Scientist: The target is an HTH HARE-type domain-containing protein from Actinomycetota: MKSLRRPHNELKNAMREHLGSLNGGEASIAEIKESVKPIIGTAPDSSYRSALQDKRYFERVKPGVFRLRE

The starting antibody Fv, numbered sequentially along each chain, is: VH: EVQLVQSGAEVKKPGSSVKVSCKASGYTFTVYAMHWVRQAPGQGLEWIGEILPLSGRTNYNQKFKDRATLTVDKSTSTAYMELSSLRSEDTAVYYCARLRVYFLNPDSGSIWGQGTLVTVSS VL: DIQMTQSPSSVSASVGDRVTITCKASQGVSNFFAWYQQKPGKSPKLLIYAASKLASGVPSRFSDSGSGTDFTLTISSLQPEDFATYFCQQSYSTPSTFGGGTKVEIK

Modelled complex:
């Protein structure tokens, strides 16, 4: 099990890599968490939600669904 | 080294089905969607769909939704594309690809399989 | 579906020429746009992604301009290895769609 206190940049990069492989670049928070966990290990839900507030990289499409921002 | 290795060429009769495999290696299979694209001889590229390996969630081109089935086997890092009710117009090279359609990091290029020729003839 | 209209369908040019290829999307695709090069019998290779960024190992003579709906691939000085077919792609919405291709032939 990887550390629960990974830096946000490491988590954000894994999330951006996941979204960048999708047509349209969007997914739910649940899908993002499930897909990146093998790379970054277990992280708290609050870490994902905090990372997704970074408007340089992420845009909310609707509640619980985000896409890459250019 | 990242690789996508596809199953060999197939010759099929109209009305039958084909299942093409795509084995991935050298990267974390679950992070990236696997895309399927085909190219008829002398023609352009046509996107069939994508699948998320961990969940199995698919997103199909509506043109193929009734005939195409995308699956994965996570334990072998292998993706599959099955196309049913084949007709002569389905003769094409079929590609699997880990596509990077939008990203900020140039280290991650798109990786394509070598292609699988499927010939549909009576 | 977003239609990608690519032109010309072919061009015949000499080494050293500037070649431009255009691609028009039927609606906006933001930066979810790429160019590919494909040589006979080979898989496509990514040239440009996110509308403007060169893929790793791609020579600087390749560039893209435009955004939204109108995109132009430019080869500033055509080389013998640039003989190939070029495709644009949008991945903004499902289904992802490609342009019809432009075959670049060396005179």
């Amino acid at each position: 099990m990887k550390s629960l206190r990974r830096p946000h940049n490491e988590l954000k990069n894994a999330m951006r890599e996941h979204l960048g492989s999708l047509n349209g670049g969007e997914a739910s928070i649940a899908e993002i968490k499930e897909s990146v966990k093998p790379i970054i290990g277990t992280a708290p839900d609050s870490s994902y939600r905090s990372a997704l507030q970074d408007k340089r990289y992420f845009e909310r499409v609707k509640p619980g669904v985000f896409r890459l921002r250019e | 080294e990242v690789q996508l290795v596809q199953s060999g060429a197939e010759v099929k009769k109209p009305g039958s089905s084909v299942k093409v495999s795509c084995k991935a290696s050298g990267y974390t299979f679950t992070v990236y969607a696997m895309h399927w694209v085909r190219q008829a001889p002398g023609q352009g590229l046509e996107w069939i769909g994508e699948i998320l390996p961990l969940s199995g969630r698919t997103n199909y081109n509506q043109k193929f939704k009734d005939r195409a089935t995308l699956t994965v086997d996570k334990s072998t890092s292998t993706a599959y594309m099955e196309l049913s009710s084949l007709r002569s117009e389905d003769t094409a090279v079929y590609y699997c690809a880990r596509l990077r359609v939008y990203f900020l990091n140039p280290d991650s290029g798109s990786i394509w399989g070598q292609g699988t020729l499927v010939t549909v003839s009576s | 579906d977003i239609q990608m209209t690519q032109s010309p369908s072919s061009v015949s040019a000499s080494v050293g020429d500037r070649v431009t290829i255009t691609c028009k999307a039927s609606q906006g695709v933001s930066n979810f746009f790429a160019w590919y090069q494909q040589k006979p019998g080979k898989s496509p290779k990514l040239l440009i992604y996110a509308a403007s960024k060169l893929a790793s190992g791609v020579p600087s003579r390749f560039s893209d301009s435009g955004s939204g709906t109108d995109f132009t691939l430019t080869i500033s000085s055509l080389q013998p290895e640039d003989f190939a077919t070029y495709f644009c792609q949008q991945s903004y919405s499902t289904p992802s769609t490609f342009g019809g291709g432009t075959k670049v032939e060396i005179k």

Colleague: Every structure and effect here is computed rather than measured, with outcomes resting on how a prediction model rates the interface.

Scientist: What comes of heavy-chain Tyr32 to Asn with light-chain Asn31 to Tyr?

Colleague: Predicted binding is about unchanged, so the starting design remains the incumbent. In CDR-H1, Tyr32 lies against target Glu17 and Ser21, whereas Asn only grazes Ser21. Both light-chain residues meet target Glu70. New contacts elsewhere, including heavy-chain Val101 against target Gly20, may offset the losses.

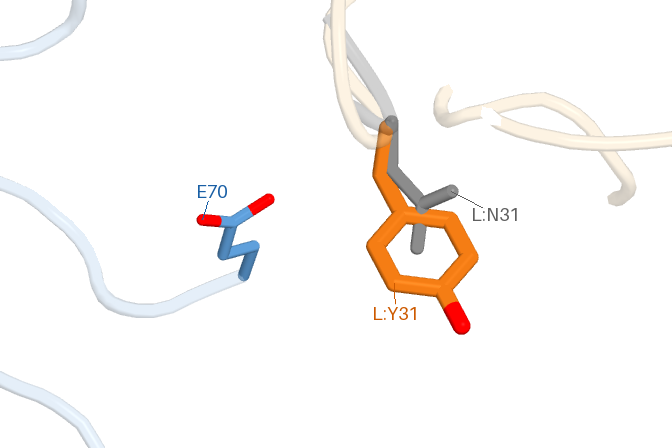
Light-chain Asn31 to Tyr beside target Glu70, with the old side chain gray, the new one orange and the target blue. In every panel, a dashed line is a polar contact in that particular model; only those that persist from model to model count as bonds in the text.

Scientist: And heavy-chain Leu99 to Thr with Arg100 to Asp, in CDR-H3?

Colleague: Predicted affinity is far lower. Arg100 forms a salt bridge with target Glu17, and Leu99 brushes target Gly20 and Ser21. Asp may repel the glutamate, but the design has no reliable pose, and either mutation could be responsible.

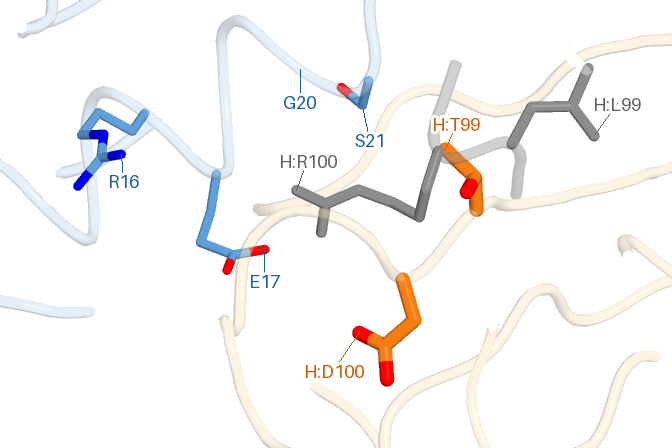
Heavy-chain Leu99 to Thr and Arg100 to Asp, laid onto the earlier pose near target Glu17, Gly20 and Ser21.

Scientist: What about light-chain Ser91 to Asp?

Colleague: It ranks worse. This CDR-L3 serine makes a backbone hydrogen bond with target Gly24. The new arrangement is uncertain, though a charge may be hard to accommodate so close to that loop.

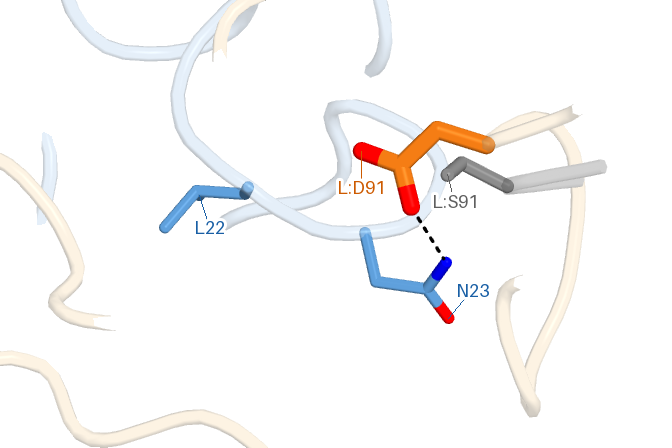
Light-chain Ser91 to Asp near target Leu22 and Asn23.

Scientist: How does heavy-chain Leu52 to Tyr fare with light-chain Phe32 to Glu?

Colleague: That design is expected to be a much weaker binder. Leu52, in CDR-H2, nestles against target His18, Leu22 and Glu31, while Phe32 skims target Arg67 and Leu68. Tyrosine may be too bulky, but the complex is too uncertain to tell.

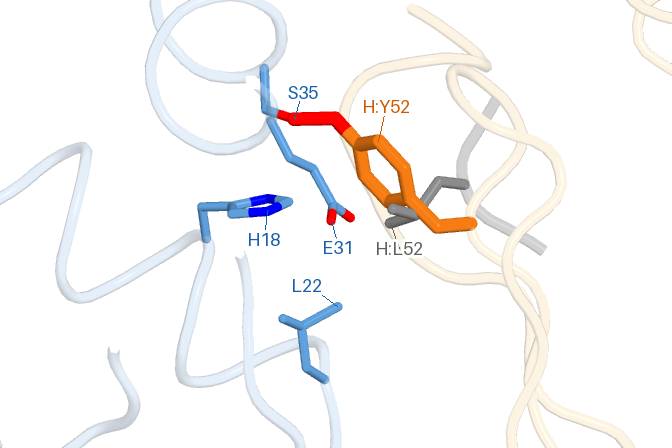
Heavy-chain Leu52 to Tyr among target His18, Leu22, Glu31 and Ser35.

Scientist: And heavy-chain Tyr102 to Leu?

Colleague: Predicted binding is improved, and this becomes the incumbent. The CDR-H3 tyrosine rests on target Leu68, whereas leucine only brushes that residue and Arg16. Heavy-chain Ser108 also loses its hydrogen bond to target Glu17, so the contacts don't explain the gain.

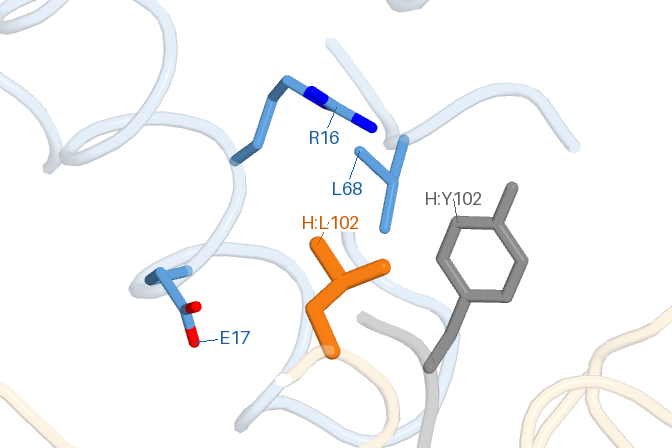
Heavy-chain Tyr102 to Leu near target Arg16, Glu17 and Leu68, with the old binder laid onto the new pose.

Scientist: On that background, what does heavy-chain Tyr32 to Gln do?

Colleague: The predicted effect is negative. Glutamine hardly reaches target Glu17 and Ser21, which the ring covers, and the heavy-chain Val31 backbone loses its hydrogen bond to target His18. The ring probably helps seat CDR-H1 on this helix.

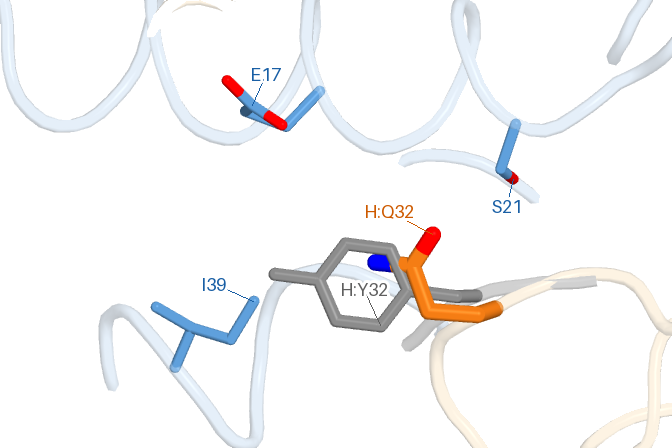
Heavy-chain Tyr32 to Gln near target Glu17, Ser21 and Ile39.

Scientist: What about heavy-chain Ala33 to Val with Leu99 to His?

Colleague: It ranks far worse. Ala33 sits against target Ser21 and hydrogen-bonds to it through the backbone, with Leu99 close by. A branched valine or a rigid ring might crowd that spot, though no dependable pose confirms it.

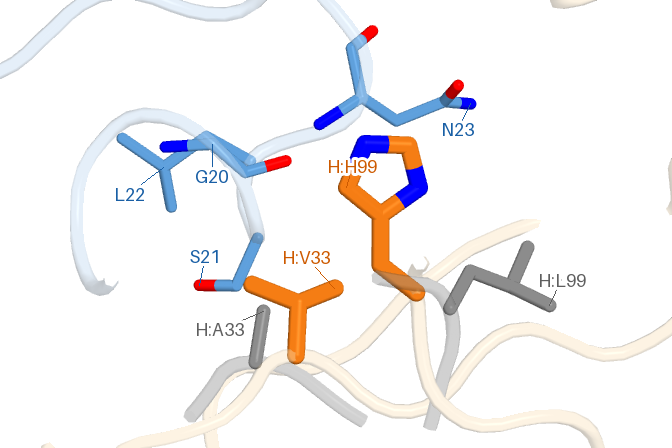
Heavy-chain Ala33 to Val and Leu99 to His beside target Gly20 through Asn23.

Scientist: And heavy-chain Arg100 to Ser with Leu102 to Asp?

Colleague: Predicted binding is sharply reduced. The pair removes the arginine that bridges to target Glu17 and puts an acid where leucine borders target Arg16 and Leu68. A more negative loop may suit Glu17 poorly, but its placement is unresolved.

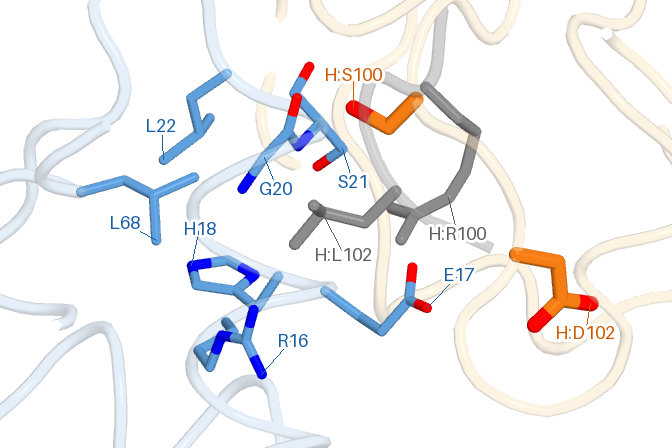
Heavy-chain Arg100 to Ser and Leu102 to Asp, laid onto the earlier pose near target Arg16, Glu17 and Leu68.

Scientist: What happens with heavy-chain Val31 to Leu and Leu54 to Gly?

Colleague: Predicted affinity is higher, and both mutations carry forward. Leu31 keeps valine's backbone hydrogen bond to target His18 and its contact with Ile39, adding packing against target His18 and Val36 and a backbone bond with Ser35. Gly54 largely gives up contact with target Glu34. The longer Leu31 plausibly fills the space between the helices better, although neither mutation is tested alone.

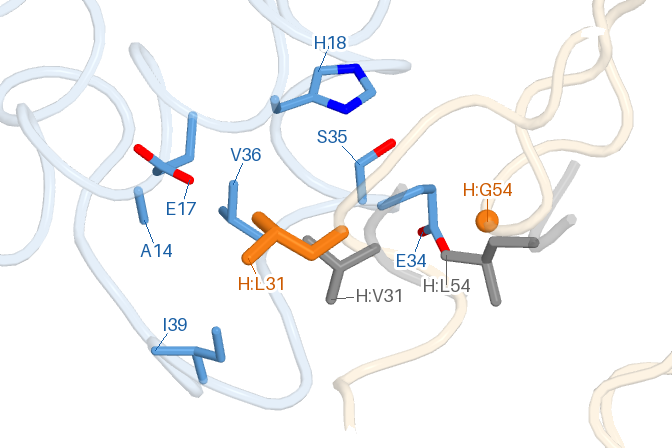
Heavy-chain Val31 to Leu and Leu54 to Gly near target His18, Glu34, Ser35, Val36 and Ile39.

Scientist: What if heavy-chain Leu102 goes back to Tyr?

Colleague: That ranks worse. In this incumbent, Leu102 lies against target Arg16, Glu17 and Leu68, its backbone hydrogen-bonded to Glu17. Tyrosine keeps Leu68 and bonds to Arg16 but loses Glu17, suggesting that leucine fits more closely.

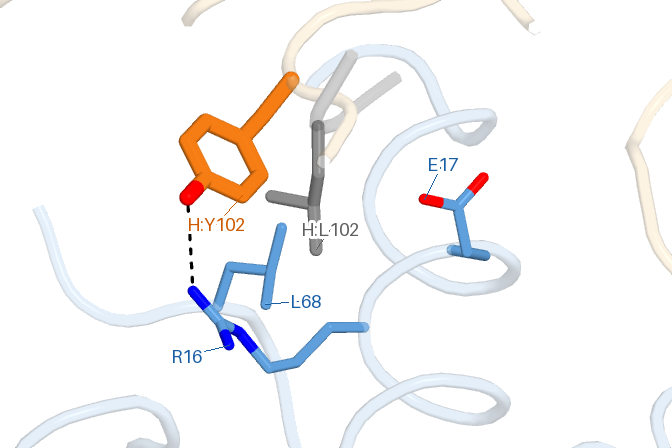
Heavy-chain Leu102 to Tyr near target Arg16, Glu17 and Leu68.

Scientist: And heavy-chain Leu102 to Tyr together with light-chain Ser91 to Ala?

Colleague: The predicted effect is strongly negative. Tyr102 retains only target Leu68. Ala91 loses the hydrogen bonds that serine makes here with target Asn23, though it gains a backbone bond with Gly24. The larger drop suggests that the hydroxyl matters.

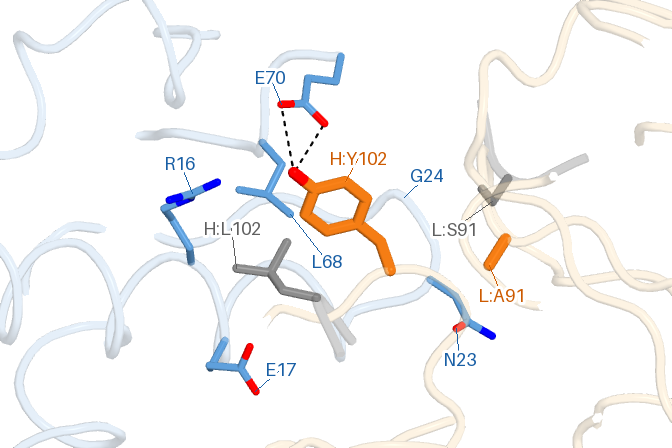
Heavy-chain Leu102 to Tyr and light-chain Ser91 to Ala near target Glu17, Asn23, Gly24 and Leu68.

Scientist: How about light-chain Phe32 to Arg?

Colleague: It is expected to be a stronger binder and takes over as the incumbent. The CDR-L1 phenylalanine leans on target Gly24, Arg67 and Glu70. Arginine instead hydrogen-bonds to the backbone of target Leu68, in a strand, which may outweigh having a like charge near Arg67.

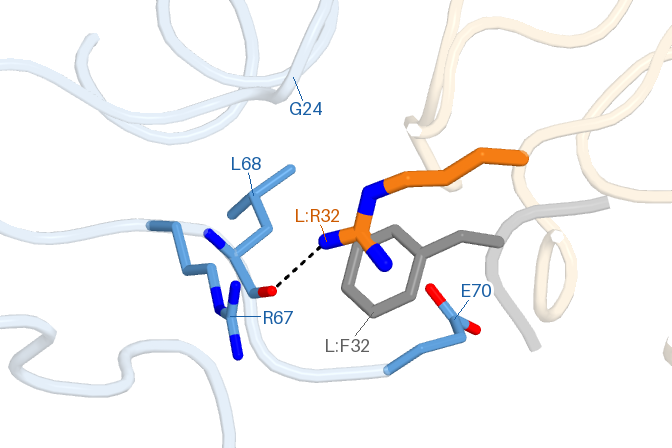
Light-chain Phe32 to Arg near target Gly24, Arg67, Leu68 and Glu70.

Scientist: What does light-chain Ser91 to Ala do alone?

Colleague: Predicted affinity is lower. The backbone bond with target Gly24 survives, but heavy-chain Val101 and Leu102 lose theirs with target Gly20. Serine may therefore help hold the neighbouring CDR-H3 in position.

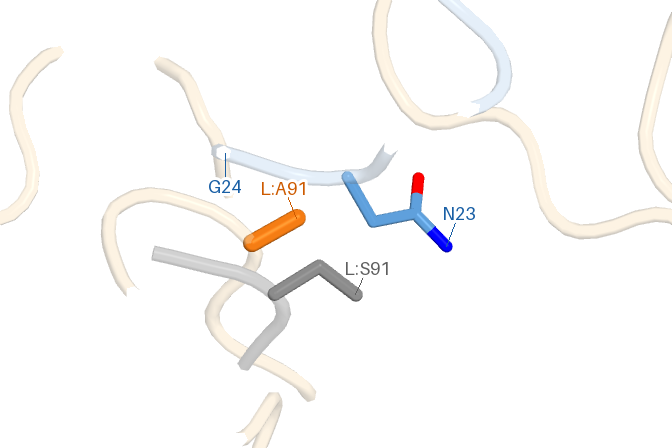
Light-chain Ser91 to Ala beside target Asn23 and Gly24.

Scientist: And heavy-chain Leu52 to Tyr with light-chain Arg32 to Gln?

Colleague: This design ranks far worse and cannot be placed reliably. It replaces both the leucine against target His18 and Leu22 and the arginine bonded to target Leu68. Crowding by tyrosine is again plausible, but is not isolated.

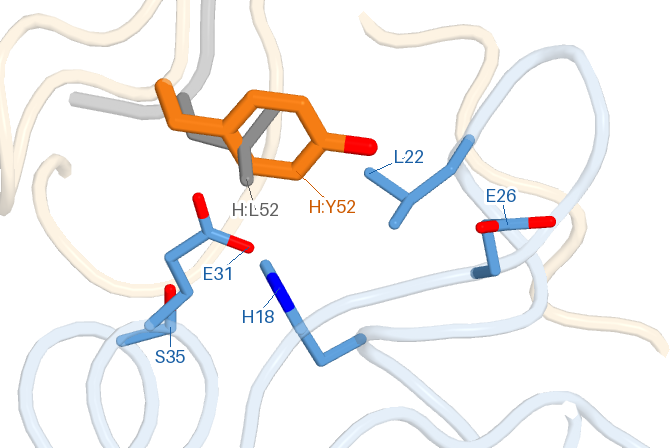
Heavy-chain Leu52 to Tyr, laid onto the earlier pose near target His18, Leu22 and Glu31.

Scientist: What about heavy-chain Val101 to Asp with light-chain Arg32 to Phe?

Colleague: Predicted binding is greatly reduced, with the geometry unclear. Phenylalanine cannot supply arginine's hydrogen bond to target Leu68. Val101 pairs backbone to backbone with target Gly20, and an acid there may add a penalty.

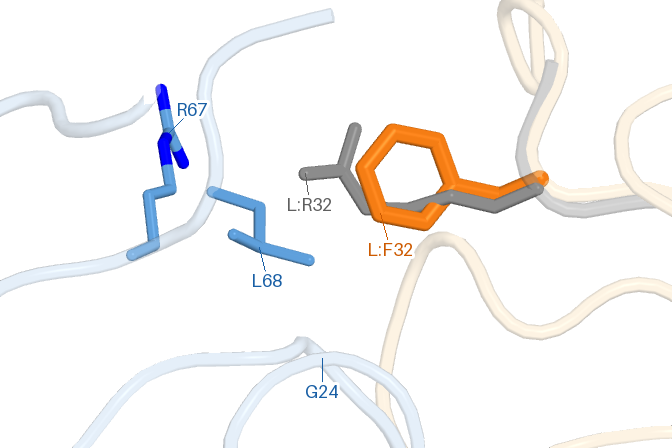
Light-chain Arg32 to Phe, laid onto the earlier pose near target Gly24, Arg67 and Leu68.

Scientist: How do heavy-chain Tyr32 to Arg and Leu104 to Gln compare with the incumbent?

Colleague: Their predicted effect is negative. Arg32 still lies against target Glu17 and Ser21, trading tyrosine's hydrogen bond to Glu17 for a salt bridge. Gln104 loses leucine's contact with target Arg16, and heavy-chain Leu31 no longer presses against target His18. The lost packing may outweigh the charge pair.

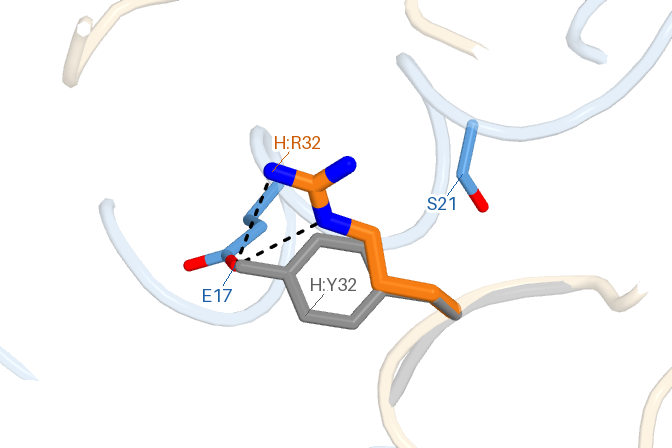
Heavy-chain Tyr32 to Arg beside target Glu17 and Ser21.

Scientist: And heavy-chain Gly56 to Arg with Arg100 to Gly?

Colleague: Predicted binding is essentially unchanged, and the incumbent stays. Neither residue at 56 holds a target contact. Arg100 now only skims target Gly20, much as glycine does, so its side chain appears dispensable in this background.

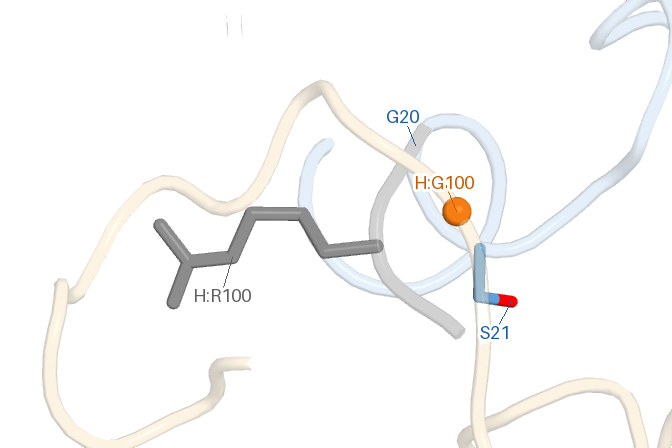
Heavy-chain Arg100 to Gly near target Gly20 and Ser21.

Scientist: What comes of heavy-chain Arg57 to Lys with light-chain Arg32 to Glu?

Colleague: Predicted affinity is much lower. Arg57, in CDR-H2, forms a salt bridge with target Glu31 and a hydrogen bond to the Glu26 backbone. Lysine may not manage both, and glutamate's side chain cannot donate a bond to target Leu68. Without a trustworthy pose, the cause remains an inference.

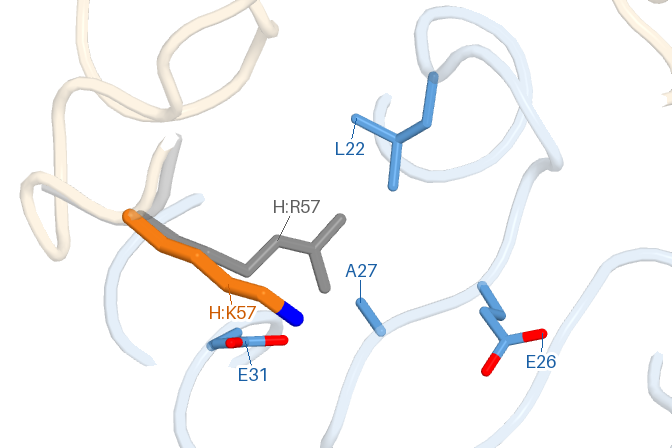
Heavy-chain Arg57 to Lys, laid onto the earlier pose near target Leu22, Glu26, Ala27 and Glu31.

Scientist: Which design ranks best overall?

Colleague: The one with heavy-chain Val31 to Leu, Leu54 to Gly and Tyr102 to Leu, plus light-chain Phe32 to Arg. It ranks far better than the start, with a confidently predicted interface. Its sequence is: VH: EVQLVQSGAEVKKPGSSVKVSCKASGYTFTLYAMHWVRQAPGQGLEWIGEILPGSGRTNYNQKFKDRATLTVDKSTSTAYMELSSLRSEDTAVYYCARLRVLFLNPDSGSIWGQGTLVTVSS VL: DIQMTQSPSSVSASVGDRVTITCKASQGVSNRFAWYQQKPGKSPKLLIYAASKLASGVPSRFSDSGSGTDFTLTISSLQPEDFATYFCQQSYSTPSTFGGGTKVEIK

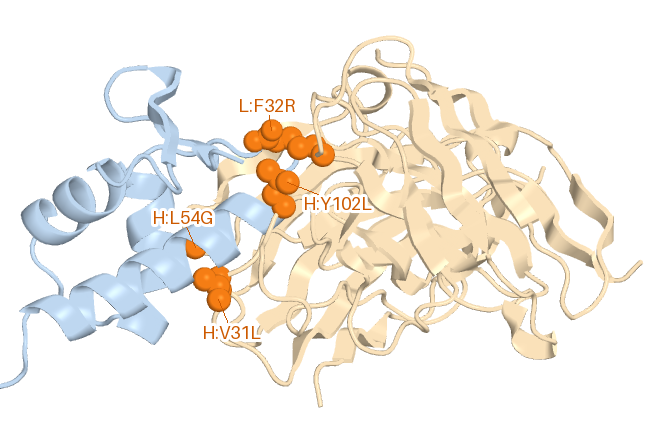
The final complex, with the target pale blue, the binder pale orange and side chains that differ from the start as orange spheres.

Scientist: So what does this target want from a binder?

Colleague: Along its helices, the predictions favor close packing from the heavy chain: Leu31 against target His18 and Ile39, accompanied by Gly54, an aromatic Tyr32 over target Glu17 and Ser21, and probably a small Ala33 and leucines at 52 and 104. Leucine outranks tyrosine at heavy-chain 102, beside target Leu68.

They also favor hydrogen bonds to the target's backbone. Heavy-chain Val101 and Leu102 engage target Gly20, light-chain Ser91 meets target Gly24, and light-chain Arg32 reaches target Leu68. Heavy-chain Arg57 bonds to target Glu26 while pairing with Glu31.

The clearest things to avoid are Asp or Ala at light-chain 91 and Gln at heavy-chain 32. Extra bulk at heavy-chain 33 or 52, and acids at heavy-chain 100 to 102 or light-chain 32, also go with much weaker predicted binding, though that evidence comes only from paired mutations.